A binder for this site on the LytTr DNA-binding domain-containing protein from Flavisolibacter must accommodate both signs of charge. Basic and acidic side chains share the surface with a few nonpolar ones, and each charged group that is covered needs a partner to replace the water it loses. All structures here are models, and every gain, loss or neutral effect is a computational estimate rather than a measurement.

Target sequence: MEALTTMKKKKTRLVVRKGNENIALKVEDIAFIYRDNTIIVAVDKEEKKYLCDRNLSALEEELDESMFFRANRKYLVNIQYIRGFKSFEKVKLEVSLLIPTCNHSIIISQETAPLFKKWINEE

Starting minibinder sequence: SEEERRRREREEELSRAISEIADRYKPGSEESEDDLYDRLSALVRRRIPGAEEQIRRAFEELYRRANEEERERLRRIEEDLMEQARRYLGRQ

Co-folded model of the target and the binder:
């Protein structure tokens, strides 16, 4: 009951592109979003890729911050798809996801690590 | 007063920290661009007072030393940080 009555109007879909098609992708199905040079790519739970018209800063503002975390300059990750994290180069963290991330390395800096640990432990 | 002294000390410490971060930047190095963003973003996301203005000043200095291509890359980083700053520092 309370969850239903306390839902604020939040963005539940993100309009993305695949070829010539605009797709209203459910944000809960987005595992992570990354920047490759000048393009922004959303990756869904089935590892399908879509082009975003928005940069990561805009997406960070529009998406639920309890669901998505800006890991670094290149990655925005969804808590529902985080498997875990481990130490990387002693002071950094490497995030692992529930889907394969070939060719992706999601590293959280020493400075950002406290923010990430607080965020992932919040309910 | 003691409170004014403490505030001034925090502002000086912030200015030094941001200057040190900016001094690590190496033009053309994607790793150093990521480092620049990550360190400055942490200050913004912690809602450190004065971070937005000090970051702008640091970027002014970086732009003075940069060529046109380097300036464009720095501009993208600064825009990312300033949009983040509006969310964390300017909407309180």
């Amino acid at each position: 009951m309370e969850a239903l009555t306390t839902m604020k109007k939040k963005k539940t879909r993100l309009v993305v592109r695949k070829g010539n098609e605009n797709i209203a992708l459910k944000v809960e199905d987005i595992a992570f979003i990354y920047r490759d040079n000048t393009i922004i790519v959303a990756v869904d739970k089935e590892e399908k890729k879509y082009l975003c018209d928005r940069n990561l800063s805009a997406l960070e503002e529009e998406l639920d911050e309890s669901m998505f975390f800006r890991a670094n300059r290149k990655y925005l990750v969804n808590i529902q798809y985080i498997r875990g994290f481990k130490s990387f180069e002693k002071v950094k963290l490497e995030v692992s996801l529930l889907i394969p991330t070939c060719n992706h390395s999601i590293i959280i800096s020493q400075e950002t690590a406290p923010l990430f640990k607080k965020w992932i432990n919040e309910e | 007063s003691e409170e004014e002294r403490r505030r001034r000390e925090r502002e000086e410490e912030l200015s030094r920290a941001i200057s040190e971060i900016a001094d690590r930047y190496k033009p053309g190095s994607e790793e150093s661009e990521d480092d620049l963003y990550d360190r400055l973003s942490a200050l913004v996301r912690r809602r450190i007072p004065g971070a937005e203005e000090q970051i702008r000043r640091a970027f002014e200095e970086l732009y003075r030393r940069a060529n046109e291509e380097e300036r464009e890359r720095l501009r993208r980083i600064e825009e990312d940080l300033m949009e983040q700053a509006r969310r964390y520092l300017g909407r309180q």

The 92-residue binder engages the target through helices 2 and 4. Helix 2 faces target Arg70, Arg73, Lys74, Glu111 and Leu115, while helix 4 reaches target Ser57, Glu60 and Glu61. All mutations are in the binder. Each variant is compared with the template, the best design so far, which is initially the starting sequence.

## Variant 1

Y37W, E83S, Q84D and R87K together are computed to be roughly neutral, leaving the template unchanged. Binder Trp37 covers target Arg70, Asn72 and Arg73 as tyrosine does, but lacks its hydrogen bond to Arg70. Binder Asp84 and Lys87 give up the links to target Glu60. The pose shifts, and new interactions may compensate, including a hydrogen bond from binder Ser83 to target Glu61.

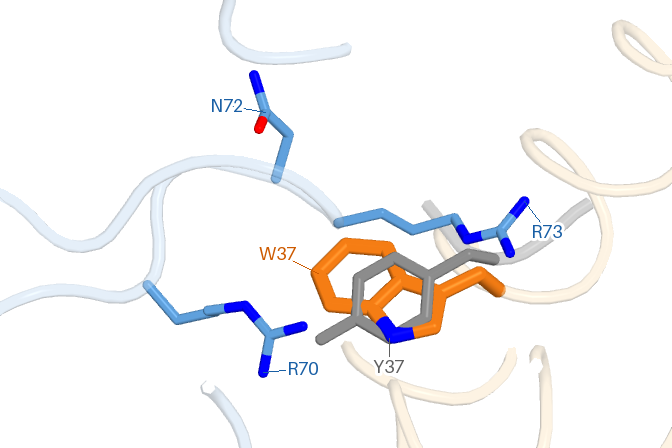
Y37W beside target Arg70, Asn72 and Arg73, with the old side chain gray, the new one orange and target residues blue. Dashes in these pictures mark polar contacts in a single prediction; the text follows the consensus of the predictions, so the two can differ.

## Variant 2

The combination of E30D, E33Y, R76K and R91E is computed to be unfavorable. In helix 2, the shorter Asp30 loses the salt bridge to target Lys74, and uncharged Tyr33 loses the one to target Arg73. Binder Lys76 and Glu91 make no lasting contact. The lost charge pairs are a plausible cause.

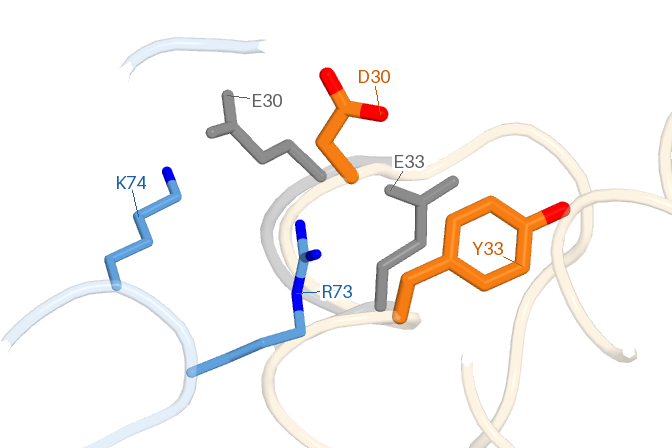
E30D and E33Y with target Arg73 and Lys74.

## Variant 3

A42H with Y88N is also computed to be unfavorable. Binder Ala42 rests against target Glu111, a contact the larger histidine does not keep, and binder Arg45 loses its hydrogen bond to the target Arg70 backbone. Binder Tyr88 only grazes target Glu60, and Asn88 stays clear. Histidine may disturb the seating of helix 2.

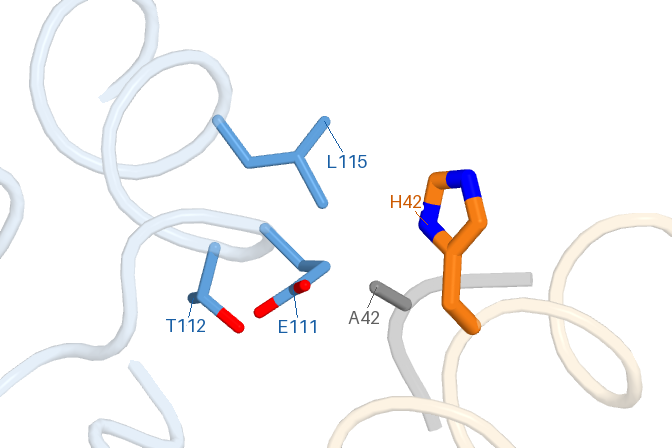
A42H with target Glu111, Thr112 and Leu115.

## Variant 4

Pairing D38R with Y88Q is computed to be strongly unfavorable, and no reliable binding arrangement emerges. In the template, binder Asp38 lies against target Ser109. Arginine would bring bulk and positive charge near target Arg73, although the helix 4 mutation could also contribute.

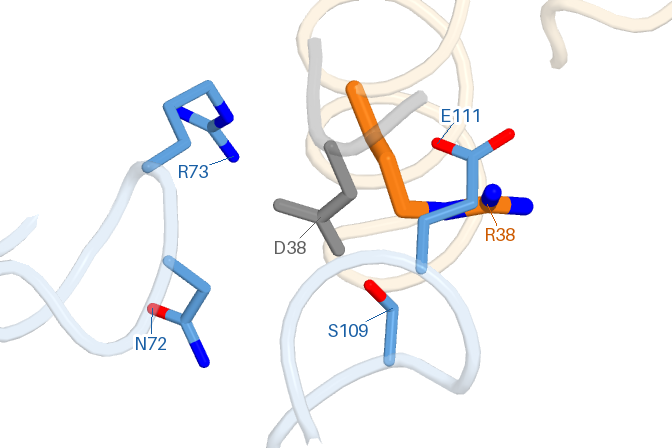
D38R with target Asn72, Arg73, Ser109 and Glu111.

## Variant 5

For I77W and E83N, the computed effect is strongly unfavorable. Binder Ile77 normally touches target Arg73, and binder Glu83 touches target Ser57. Tryptophan may be too large for the isoleucine's place, but the placement of the binder is too uncertain to show this.

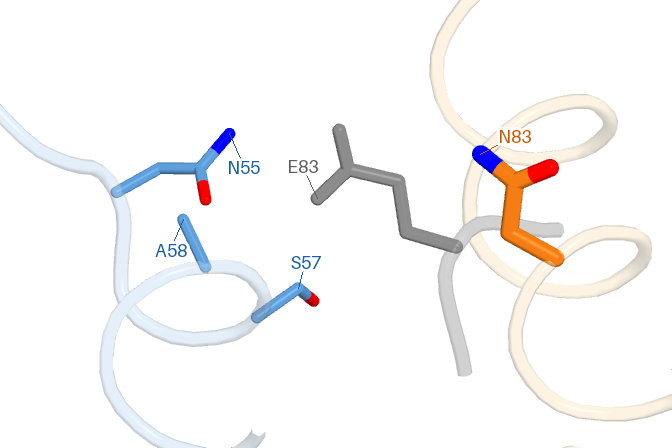
E83N with target Asn55, Ser57 and Ala58.

## Variant 6

E30L plus R45T is computed to be highly unfavorable, with no dependable docking. Leucine cannot reproduce binder Glu30's salt bridge to target Lys74. Threonine is probably too short to replace binder Arg45, which lies against target Phe69 and Leu115 and donates a hydrogen bond to the Arg70 backbone.

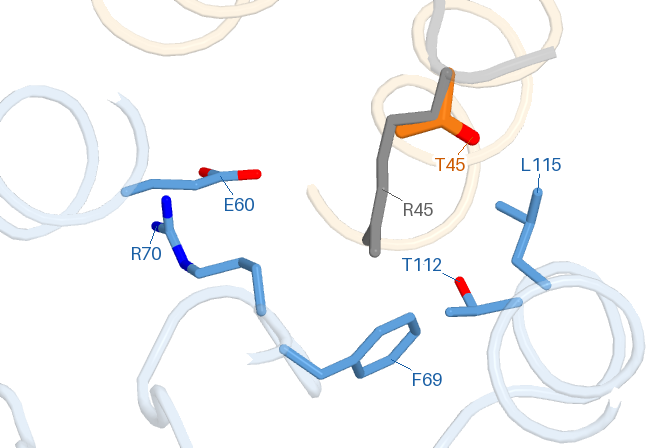
R45T, overlaid on the template pose, with target Glu60, Phe69, Arg70, Thr112 and Leu115.

## Variant 7

R46F and R76Y are jointly computed to be favorable, and both enter the template. Each original arginine only skims the target. Phe46 in helix 2 now meets the nonpolar target residues Pro114 and Leu115, while Tyr76 in helix 4 lies against target Arg35. Both rings plausibly improve packing, though their contributions cannot be separated.

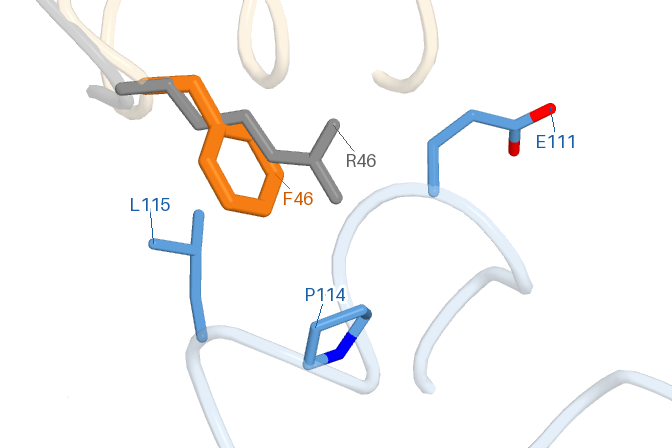
R46F with target Glu111, Pro114 and Leu115.

## Variant 8

E83Q with R87T is computed to be favorable and is carried forward. Binder Gln83 stays against target Ser57 and gains a hydrogen bond to Glu61, perhaps helped by the removal of a negative charge near that acid. Binder Thr87 touches target Glu61 but gives up arginine's salt bridge to Glu60, which now receives a hydrogen bond from binder Tyr88.

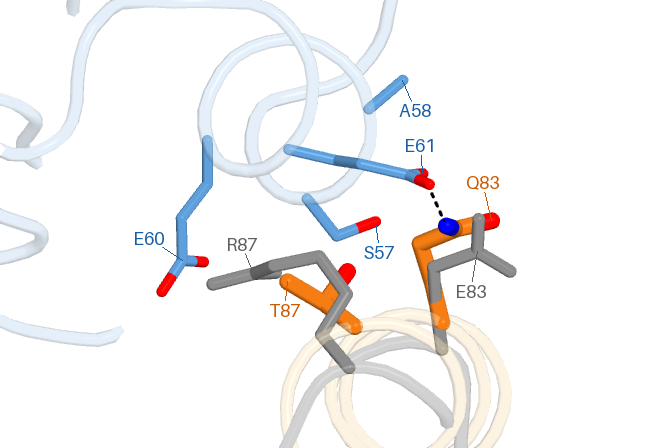
E83Q and R87T with target Ser57, Ala58, Glu60 and Glu61.

## Variant 9

Introducing Y37L and F46Y is computed to be strongly unfavorable, leaving the binding mode unresolved. Leucine removes the flat ring that binder Tyr37 lays over target Arg70, Asn72 and Arg73. Binder Tyr46 would add a hydroxyl near target Leu115. Either could be responsible.

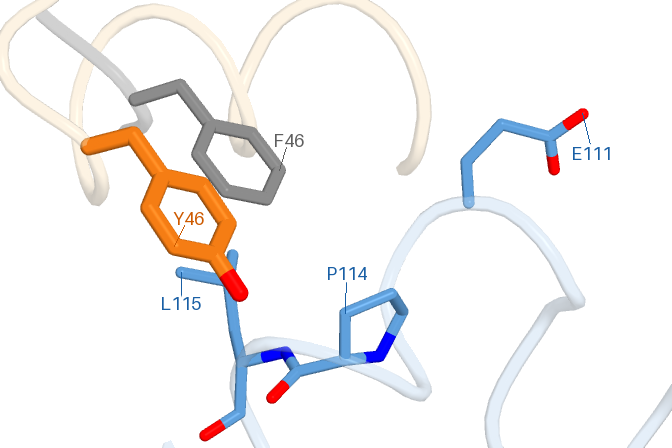
F46Y, overlaid on the template pose, with target Glu111, Pro114 and Leu115.

## Variant 10

The set E33D, D34E, R39P and E79K is computed to be markedly unfavorable. Binder Asp33 loses the salt bridge to target Arg73, whereas Glu34 keeps its own and adds a hydrogen bond to that residue's backbone. Binder Pro39 touches target Glu111 without pairing with its charge, and proline may also distort helix 2. Position 79 remains out of contact.

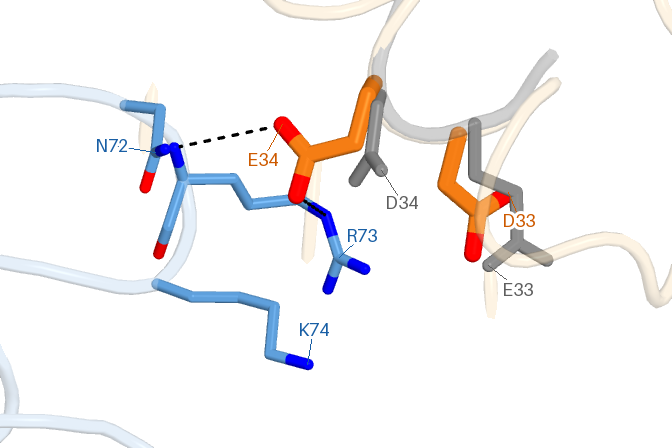
D34E and E33D with target Asn72, Arg73 and Lys74.

## Variant 11

Together, E33N and D38E are computed to be strongly unfavorable. Binder Asn33 forfeits the salt bridge to target Arg73. However, binder Glu30 picks one up, and Glu38 adds hydrogen bonds to target Ser109, Thr112 and the Arg73 backbone. The contacts do not explain so large a decline.

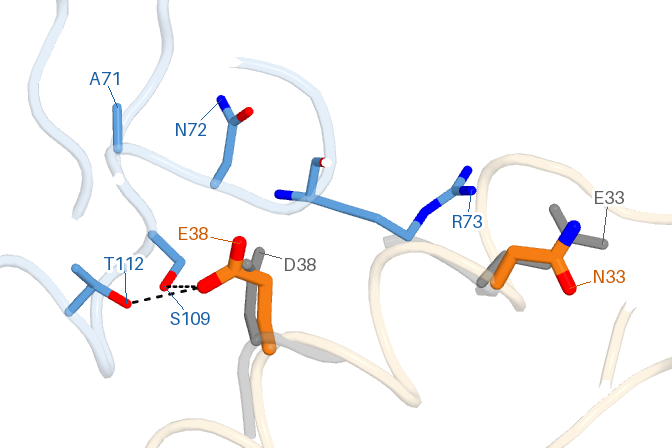
D38E and E33N with target Ala71, Asn72, Arg73, Ser109 and Thr112.

## Variant 12

Y37A combined with R45E is computed to be severely unfavorable, and the binder finds no credible position. Both original residues contact target Arg70. Alanine removes the aromatic cover, while glutamate reverses the charge at position 45 and cannot donate arginine's hydrogen bond to the target backbone.

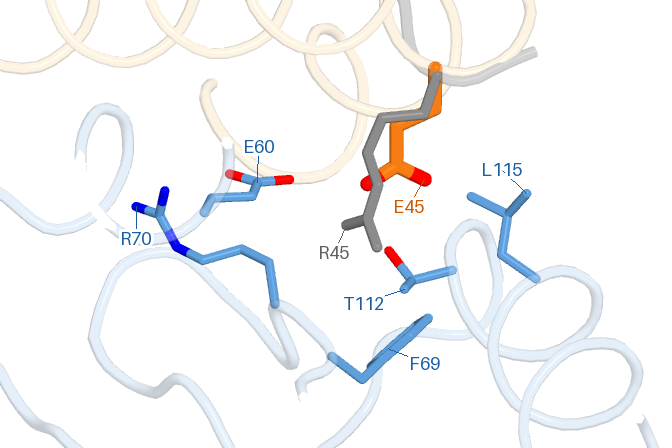
R45E, overlaid on the template pose, with target Glu60, Phe69, Arg70, Thr112 and Leu115.

## Variant 13

F46T and E79L make little computed difference and are not retained. Binder Thr46 only brushes target Leu115, and position 79 again makes no lasting contact. New interactions of binder Arg91 with target Glu65 and the Glu60 backbone may offset the reduced packing. The Phe46 ring appears replaceable in this setting.

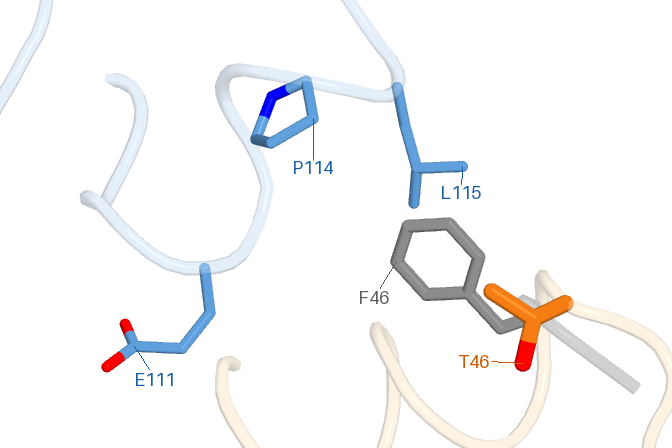
F46T with target Glu111, Pro114 and Leu115.

## Variant 14

R24S, E52R, L62I and A66L are collectively computed to be favorable, giving a new template. These positions, in helix 1, helix 3 and a loop, have no persistent target contact before or after mutation. Elsewhere, binder Tyr37 regains its hydrogen bond to target Arg70 and binder Asp80 gains backbone hydrogen bonds with target Ser57, while the salt bridge from binder Arg39 to target Glu111 disappears. The benefit is presumably indirect, through the binder's fold.

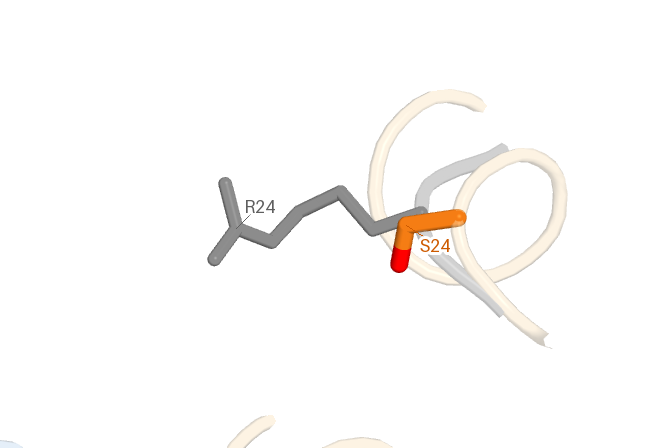
R24S, with no target residue near enough to be drawn.

## Variant 15

The pair F46E and D80E is computed to be about neutral, so the template stands. Binder Glu46 has only marginal contact with target Glu111 and Leu115. The longer Glu80 preserves the bonds to target Ser57 and the salt bridge to Arg70, and also reaches Asn55 and the Leu56 backbone. Gains in helix 4 may balance the lost ring.

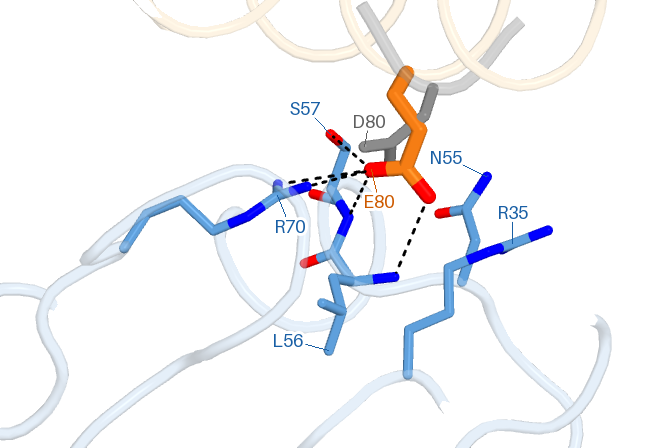
D80E with target Arg35, Asn55, Leu56, Ser57 and Arg70.

## Variant 16

With Y37D and R45W, the outcome is computed to be strongly unfavorable, and no trustworthy complex forms. Binder Asp37 offers a charge complementary to target Arg70 and Arg73 but little packing surface. Binder Trp45 offers surface but probably cannot match arginine's flexible reach to the target Arg70 backbone.

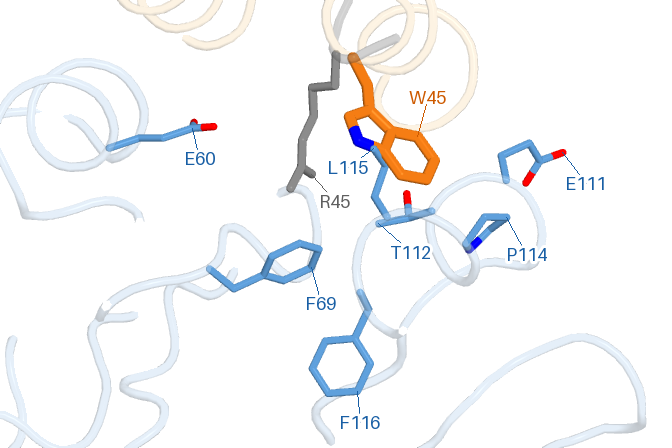
R45W, overlaid on the template pose, with target Glu60, Phe69, Glu111, Thr112, Pro114, Leu115 and Phe116.

## Variant 17

F46D with Q84K is computed to be strongly unfavorable. Binder Asp46 leaves target Leu115, and helix 2 loses packing against target Ser109 and Glu111. Binder Lys84 replaces a hydrogen bond to target Glu60 with a salt bridge, but approaches the like charge of target Arg70. Since variant 15 tolerates an acid at position 46, this repulsion is a reasonable, though unproven, explanation.

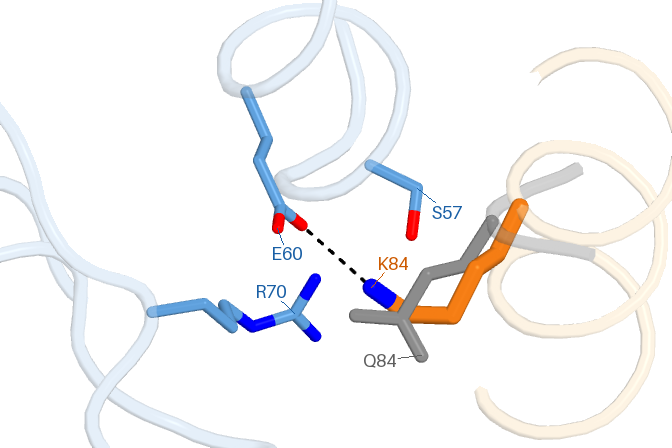
Q84K with target Ser57, Glu60 and Arg70.

## Final design and site preferences

The best design is variant 14, which carries R24S, R46F, E52R, L62I, A66L, R76Y, E83Q and R87T. It is computed to be far more favorable than the start, with a confidently predicted interface.

Final sequence: SEEERRRREREEELSRAISEIADSYKPGSEESEDDLYDRLSALVRFRIPGAREQIRRAFEEIYRRLNEEERERLRYIEEDLMQQARTYLGRQ

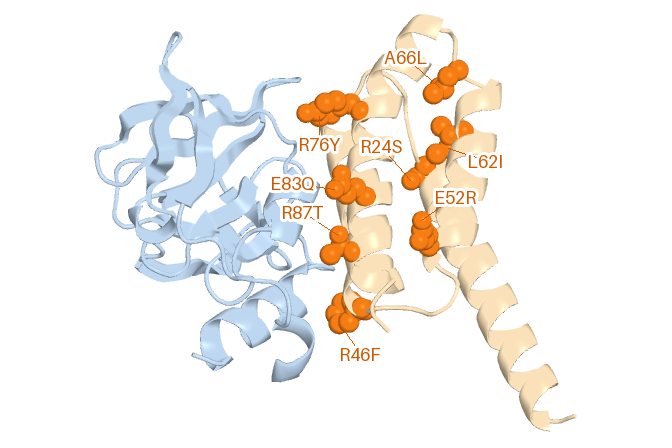
The final complex, with the target pale blue, the binder pale orange and side chains that differ from the start as orange spheres.

Because every variant combines mutations, preferences at single positions are inferences. On binder helix 2, the predictions favor an aromatic residue at 37 over target Arg70, Asn72 and Arg73, and arginine at 45 against target Phe69, Arg70 and Leu115. They favor keeping Glu30, Glu33 and Asp34 opposite target Lys74 and Arg73, with compact Asp38 and Ala42 near target Ser109 and Glu111. Phenylalanine suits position 46, although threonine and glutamate are tolerated alongside other mutations.

On binder helix 4, the predictions favor Tyr76 beside target Arg35, Ile77 against target Arg73, and an acid at 80 linking target Ser57 and Arg70. Uncharged polar residues, namely Gln83, Gln84, Thr87 and Tyr88, suit the surface around target Glu60 and Glu61. They argue against nonaromatic residues at 37, replacement of Arg45 or Glu33, proline within helix 2, added bulk at 38, 42 or 77, and a positive charge at 84 close to target Arg70.